# Antibody replacements at a mixed hydrophobic and polar site on ribosomal protein cS23

This site asks a binder to cover hydrophobic side chains on a set of strands while accommodating a lysine among them and finding hydrogen-bond partners for exposed backbone nearby. The target is small ribosomal subunit protein cS23 from Corallinoideae, or possibly one domain of it. All structures and binding effects described here are computed, not measured.

Target sequence: MKKFTFKILWLENNVALAIDHVVDHGYSPLTSYFFWPRNDAWVQIKTELDSKPWISENDKIDLLNKATAIINYWQENGKEKSILKAQNKFPEFIFCGNN

Starting antibody Fv: VH: QVQLVQSGAEVKKPGSSVKVSCKASGGSISDYAIGWVRQAPGQGLEWVGSVILIFGLKNYARKFQGRVTITADKSSNIAYMELTSLRFEDTAVYYCARSELDLTHLFAALGLGYAFVWGQGTTVTVSS VL: QSALTQPPSASGSPGQSVTISCTGTYNDVGPYEYVSWYQQHAGKVPKLMIFEDSKRPSGVPDRFSGSKSGNTASLTVSGLQAEDEADYYCSSWLLRASEAVFGGGTKLTVL

In silico complex, binder last:
């Protein structure tokens, strides 16, 4: 059974999201990185997922809900954009950011 | 045509700071990941950190966090690496490099995975 | 110790093939994205020879090839020439650590 994950850039002025397939010895890119609020990353992700008919509708809904949760958490942290708090909130995802 | 030209050799005392410059020609530094790699005498390559200016991303190796700052001036096309609280073991050649950006593989780009262009290196010697 | 392990040396005679390994720690480092390979002649700057596991930059001879299987990347130098004598470093991004790492380097000697 294939699994997906997010790779996330946790930045001061943006959050960027990419989706990968989980494979036997790593990750294979499913999408490029989409930046919020620089662009509407949620719509970009939806467009990418809709272009891939082998992804089930349930998986698309799950991924879009997770993207919403990530973006909302980033926005709700005010001026403090703690990558450590984000990692604790979403321990299943892969983060990189300013350190 | 495309070049990264670094500032000259430095001799520094322990506890001081050094700021190495890296001037790019043939392309704007804002279009790339700019990173720093050092090499102590007789030792291997060690990643210090990288920036991606257009994304406001600065990422440093854990070993250097708190002592290193990488900055860049888009108007002069110069990147800088400043290392503070210098120790004898910071004696090394410091290279800048620019890595192509790939929106599918930003982690690889940040890690200098597409570093086709390197500066000539700057020798920093920490001596009392 | 680097999270990427390379043999400290390798050797071969002119015309032969040599393979240099680069192995990541399975449980401590997690999967890494792409592996790059750098060549460094004594006193010279590093040069990117392989990127994205197996791609060659323009100007790099096709006798340099890269591959990856599991947690091990390999650089193969075929048709070995005297100018191939250099240090070779693998590099990758450590996903869990959020940082780049170089292997310890392999000194390739042409006999």

HC and LC mark the antibody's heavy and light chains, numbered sequentially along each. Residues without either prefix belong to the target.

In the starting model, HC Leu106 and HC Phe107 in CDR-H3 cover Leu9 and Tyr33. CDR-H2 hydrogen-bonds to the target's tail, Gly97 to Asn99, and LC Glu33 forms a salt bridge with Lys7.

## Trial 1: serine in place of HC Leu103, tryptophan in place of LC Ser98

This pair comes out far behind the starting design in the prediction. The serine keeps the backbone bond to Tyr33 and adds a hydrogen bond to Ser32. In CDR-L3, tryptophan trades a bond to the Phe95 backbone for packing against Cys96, which LC Trp93 stops touching. Its bulk may disturb the loop, but neither replacement is tested alone.

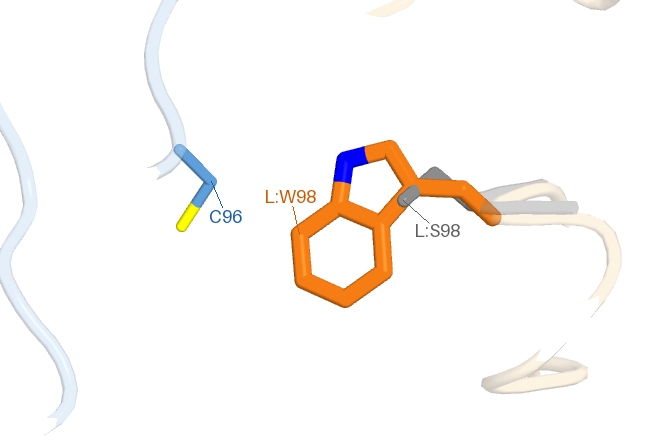
Tryptophan (orange) in place of LC Ser98 (gray) beside target Cys96 (blue), with the old binder laid onto the new pose. Only one of the repeated predictions is pictured each time, with dashes for its possible hydrogen bonds; only those that persist from model to model count as bonds in the text.

## Trial 2: phenylalanine in place of HC Leu106, lysine in place of LC Glu33, methionine in place of LC Leu95

The calculation strongly disfavors this set and finds no reliable pose. The original leucines cover Leu9, Tyr33 and Phe35 from the HC side and Lys7, Tyr27 and Ile94 from the LC side. Reversing the charge facing Lys7 is a plausible cause, though no contacts can confirm it.

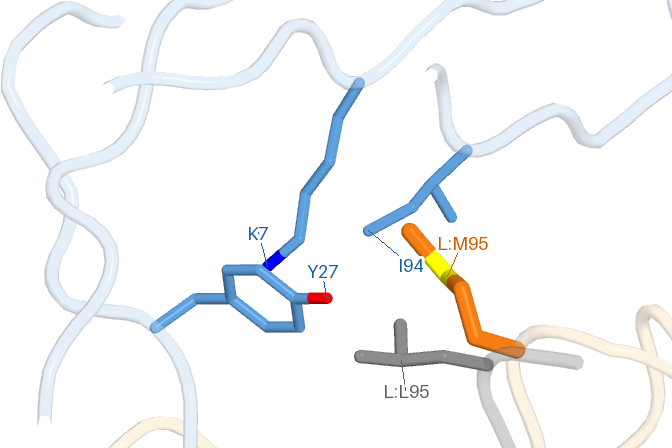
Methionine in place of LC Leu95, laid onto the earlier pose beside Lys7, Tyr27 and Ile94.

## Trial 3: methionine in place of HC Leu103, histidine in place of LC Pro31

Predicted binding is improved, making this the best design so far. Methionine retains the backbone bond to Tyr33, and its longer, flexible side chain reaches Phe35. In CDR-L1, where proline rests against Gly26 and Tyr27, histidine both touches and hydrogen-bonds to Tyr27. Either gain could contribute.

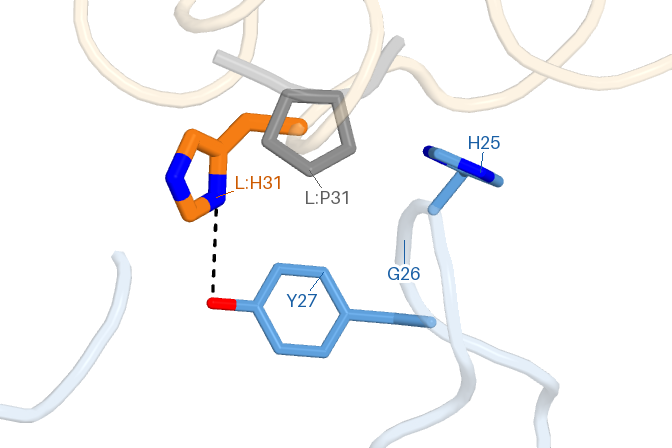
Histidine in place of LC Pro31, near His25, Gly26 and Tyr27.

## Trial 4: tyrosine in place of HC Phe55, proline in place of HC Leu106, alanine in place of LC His31

This variant is expected to be a weaker binder than the best design so far. Tyrosine adds contact with Leu11, but proline exchanges Phe35 for Leu9, and alanine loses the hydrogen bond to Tyr27. The bond from HC Met103 to Tyr33 also disappears, suggesting that proline distorts CDR-H3.

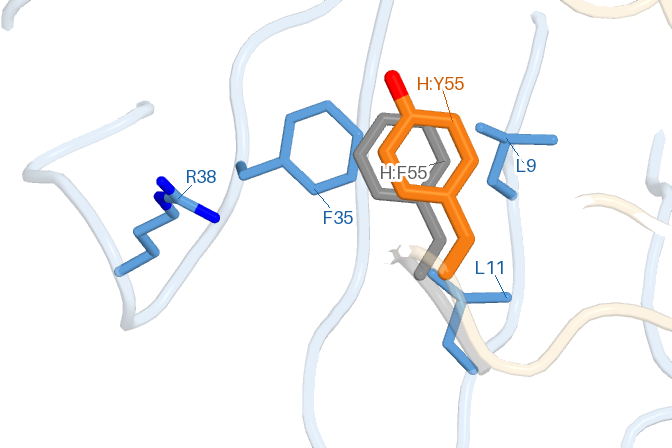
Tyrosine in place of HC Phe55, with Leu9, Leu11, Phe35 and Arg38.

## Trial 5: serine in place of HC Gly56, methionine in place of LC Leu95, lysine in place of LC Ser98

Together these come out behind in the prediction. Serine preserves the backbone bond to target Asn98, while lysine gains a hydrogen bond to Gln87 and lies against Phe95. Methionine keeps Lys7 and Ile94 but gives up Tyr27, a loss that may outweigh those gains.

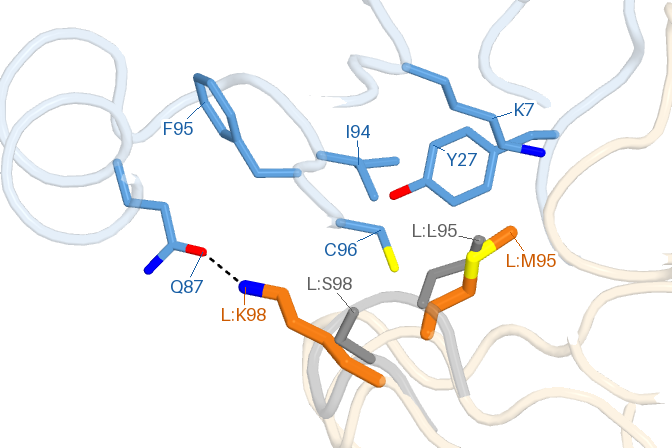
Methionine in place of LC Leu95 and lysine in place of LC Ser98, with Tyr27, Gln87, Ile94 and Phe95.

## Trial 6: asparagine in place of LC Ser98

The calculation favors this replacement, and it is carried forward. By this stage serine only grazes Phe95 and Cys96. Asparagine hydrogen-bonds to the Phe95 backbone and sits against Cys96, so a short amide seems to have a suitable reach. LC Val29 also gains His25, although some packing elsewhere is lost, including LC His31 against Tyr27.

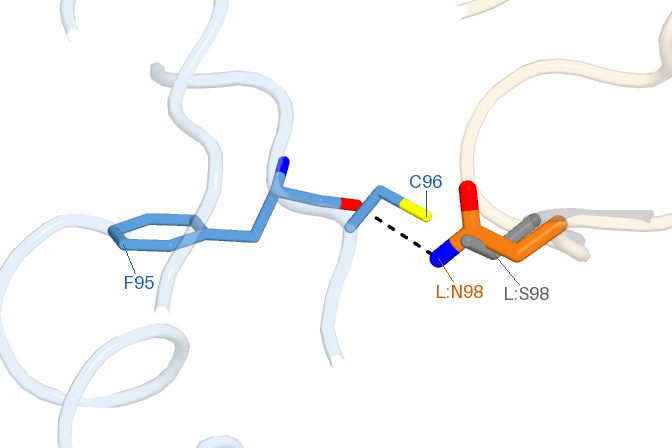
Asparagine in place of LC Ser98, beside Phe95 and Cys96.

## Trial 7: threonine in place of HC Leu57, proline in place of LC Val29

Predicted binding is greatly reduced. In CDR-H2, leucine covers Leu11 and Gly97, whereas the shorter, more polar threonine hardly reaches the surface. Proline similarly loosens the CDR-L1 contact with His25. Poorer packing at either position could account for the result.

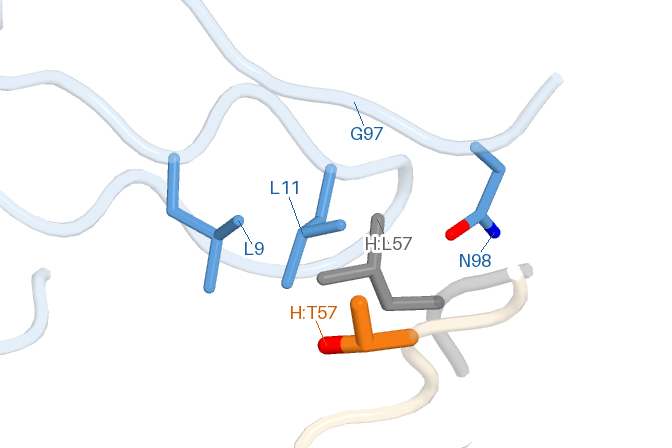
Threonine in place of HC Leu57, with target Leu9, Leu11, Gly97 and Asn98.

## Trial 8: proline in place of LC His31

Restoring the original residue is strongly disfavored by the calculation. Histidine now has no stable target contact and proline only brushes His25 and Gly26, so direct contacts explain little. LC Val29 loses His25 and HC Phe107 loses Ile94, hinting at an effect on loop shape.

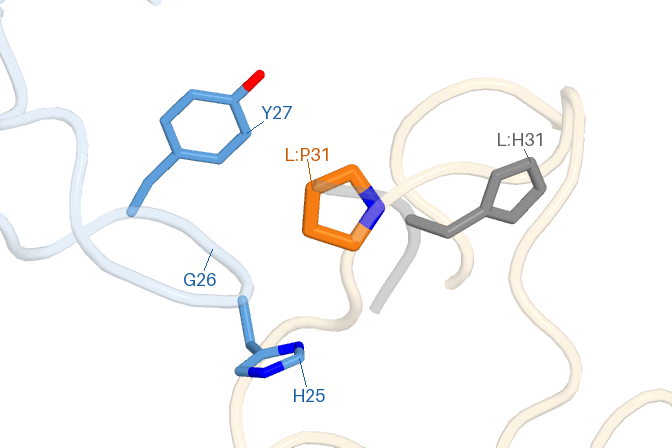
Proline in place of LC His31, near His25, Gly26 and Tyr27.

## Trial 9: alanine in place of HC Gly56, proline in place of HC Thr104

A much weaker binder is expected. Both positions keep their contacts, with target Asn98 and Pro29 respectively. However, HC Met103 loses its backbone bond to Tyr33, and both it and HC Leu106 leave Phe35. As in trial 4, proline may impose an unsuitable shape on CDR-H3.

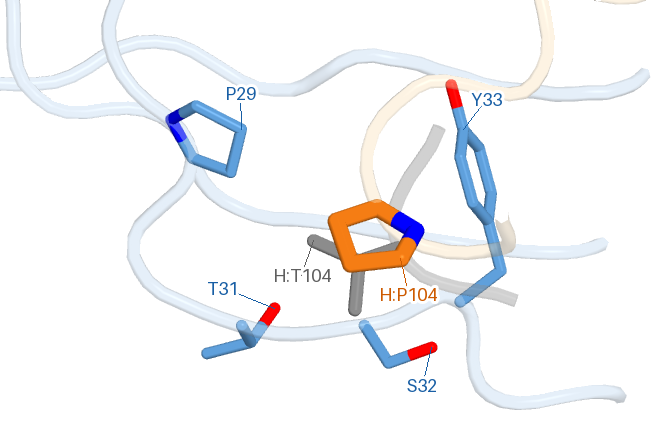
Proline in place of HC Thr104, with Pro29, Thr31, Ser32 and Tyr33.

## Trial 10: tyrosine in place of both HC Asn59 and HC Phe107

The pair falls far behind in the prediction, with no dependable pose. Beforehand, the asparagine bonds to the Gly97 backbone and the phenylalanine nestles among Lys7, Leu9, Tyr33, Ile94 and Cys96. An added hydroxyl may fit poorly there, or the other new ring may crowd the tail; both explanations are conjecture.

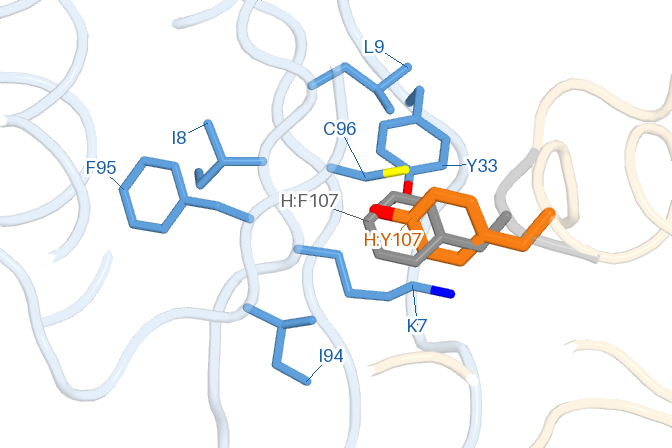
Tyrosine in place of HC Phe107, with Lys7, Leu9, Tyr33, Ile94 and Cys96.

## Trial 11: arginine in place of HC Gly56, methionine in place of HC Phe107, arginine in place of LC Gly30

This set comes out ahead in the prediction and becomes the best design so far. HC Arg56 keeps the backbone bond to target Asn98, and methionine retains the ring's partners except Tyr33. LC Arg30 lies across Val22, Gly26 and Tyr27, where glycine makes scant contact. That coverage may help, but its contribution is not isolated.

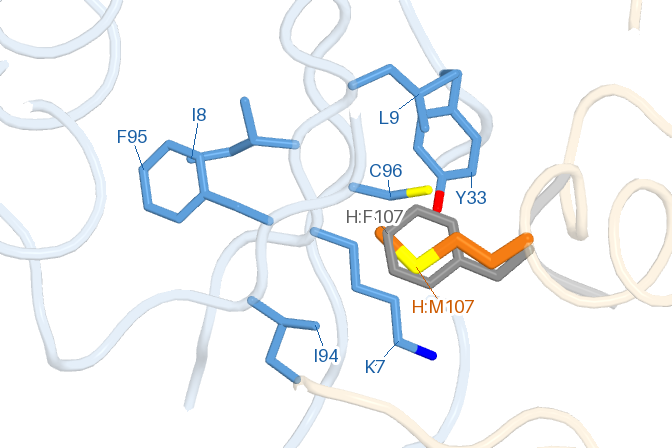
Methionine in place of HC Phe107, with Lys7, Leu9, Tyr33, Ile94 and Cys96.

## Trial 12: tyrosine in place of HC Leu57

Predicted binding is sharply reduced. Tyrosine keeps leucine's partners, adds Cys96 and bonds to the Gly97 backbone, so local contacts do not explain the decline. LC Arg96 loses its bond to the Pro91 backbone, perhaps because the larger ring shifts the antibody.

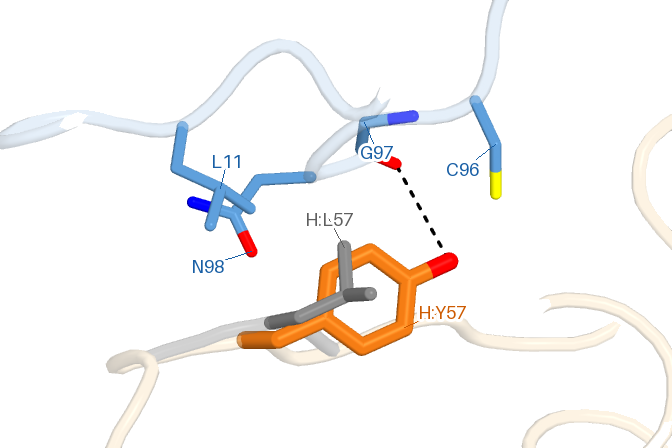
Tyrosine in place of HC Leu57, with target Leu11, Cys96, Gly97 and Asn98.

## Trial 13: glutamate in place of HC Phe55

The calculation heavily disfavors this CDR-H2 replacement. Glutamate still touches Phe35 and gains a salt bridge with Arg38, but HC Leu106 loses Phe35 and HC Met107 loses Lys7 and Ile94. The ion pair probably cannot repay the lost packing and the cost of stripping water from a charge.

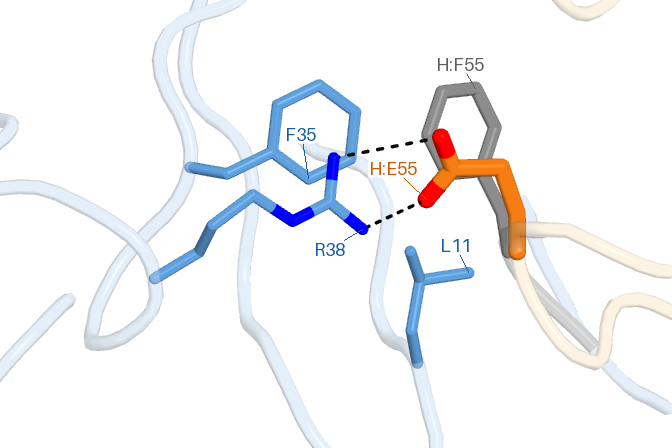
Glutamate in place of HC Phe55, near Leu11, Phe35 and Arg38.

## Trial 14: arginine in place of LC Leu95

This variant is expected to bind much more weakly. Arginine keeps Tyr27 and Ile94 and pairs with Asp20, but brings positive charge close to Lys7, where leucine offers neutral packing. Repulsion is a likely cause, and HC Met107 also loses contact with that lysine.

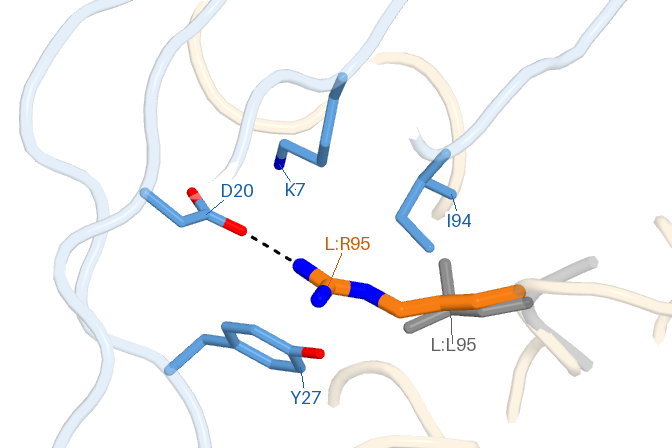
Arginine in place of LC Leu95, with Lys7, Asp20, Tyr27 and Ile94.

## Trial 15: glycine in place of HC Asn59

The prediction puts glycine far behind. Asparagine now only skims Cys96, Gly97 and Asn99, and glycine skims Asn99 alone. Neighboring HC Lys58 loses its backbone bond to Asn99, and CDR-H3 loses some packing on Leu9 and Lys7. Added flexibility in CDR-H2 may loosen the wider interface.

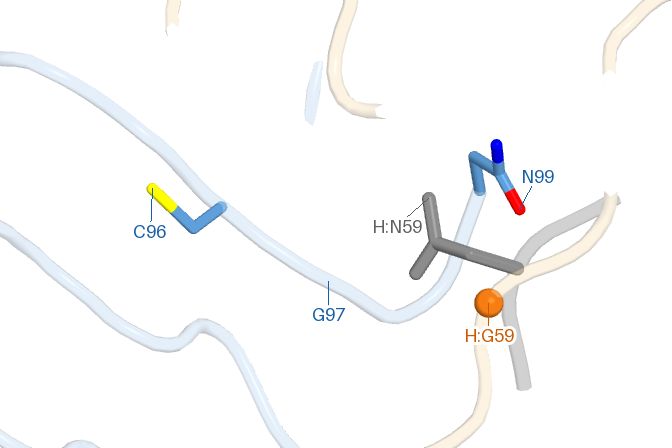
Glycine in place of HC Asn59, near Cys96, Gly97 and Asn99.

## The combined replacements and what this target wants

The best design overall comes from trial 11 and is predicted to bind far better than the start. It carries HC Arg56, HC Met103, HC Met107, LC Arg30, LC His31 and LC Asn98, and its interface is modelled with confidence.

Final sequence: VH: QVQLVQSGAEVKKPGSSVKVSCKASGGSISDYAIGWVRQAPGQGLEWVGSVILIFRLKNYARKFQGRVTITADKSSNIAYMELTSLRFEDTAVYYCARSELDMTHLMAALGLGYAFVWGQGTTVTVSS VL: QSALTQPPSASGSPGQSVTISCTGTYNDVRHYEYVSWYQQHAGKVPKLMIFEDSKRPSGVPDRFSGSKSGNTASLTVSGLQAEDEADYYCSSWLLRANEAVFGGGTKLTVL

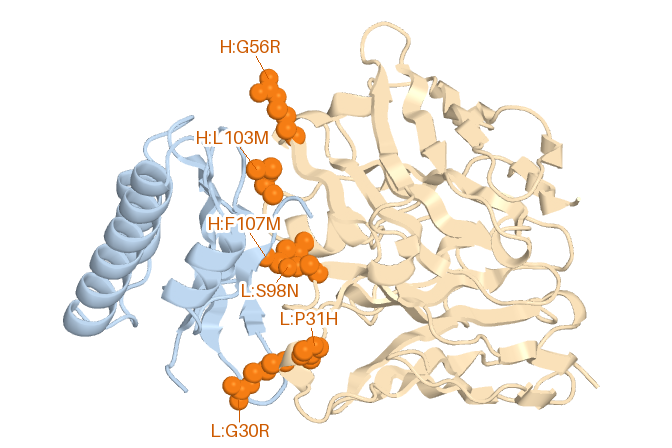
The whole final complex, with the target pale blue, the binder pale orange and side chains that differ from the start as orange spheres.

The predictions favor a hydrophobic center: phenylalanine at HC 55 and methionine at HC 103 against Phe35, leucine at HC 57 against Leu11, and leucine at HC 106 with methionine at HC 107 over Leu9. Beside Lys7, they favor keeping neutral LC Leu95 and acidic LC Glu33.

Around this center, the favored design bonds to target backbone through HC Lys58, HC Met103, LC Arg96 and the short amide of LC Asn98. It covers the Tyr27 region with a long side chain at LC 30, and keeps LC His31 and HC Asn59, possibly for loop shape.

The calculations argue against positive charge near Lys7, glutamate at HC 55, tyrosine at HC 57, glycine at HC 59 and proline at LC 31. Less directly, they also count against other prolines in CDR-H3 and CDR-L1. New salt bridges do not improve predicted binding in the trials where existing packing is lost.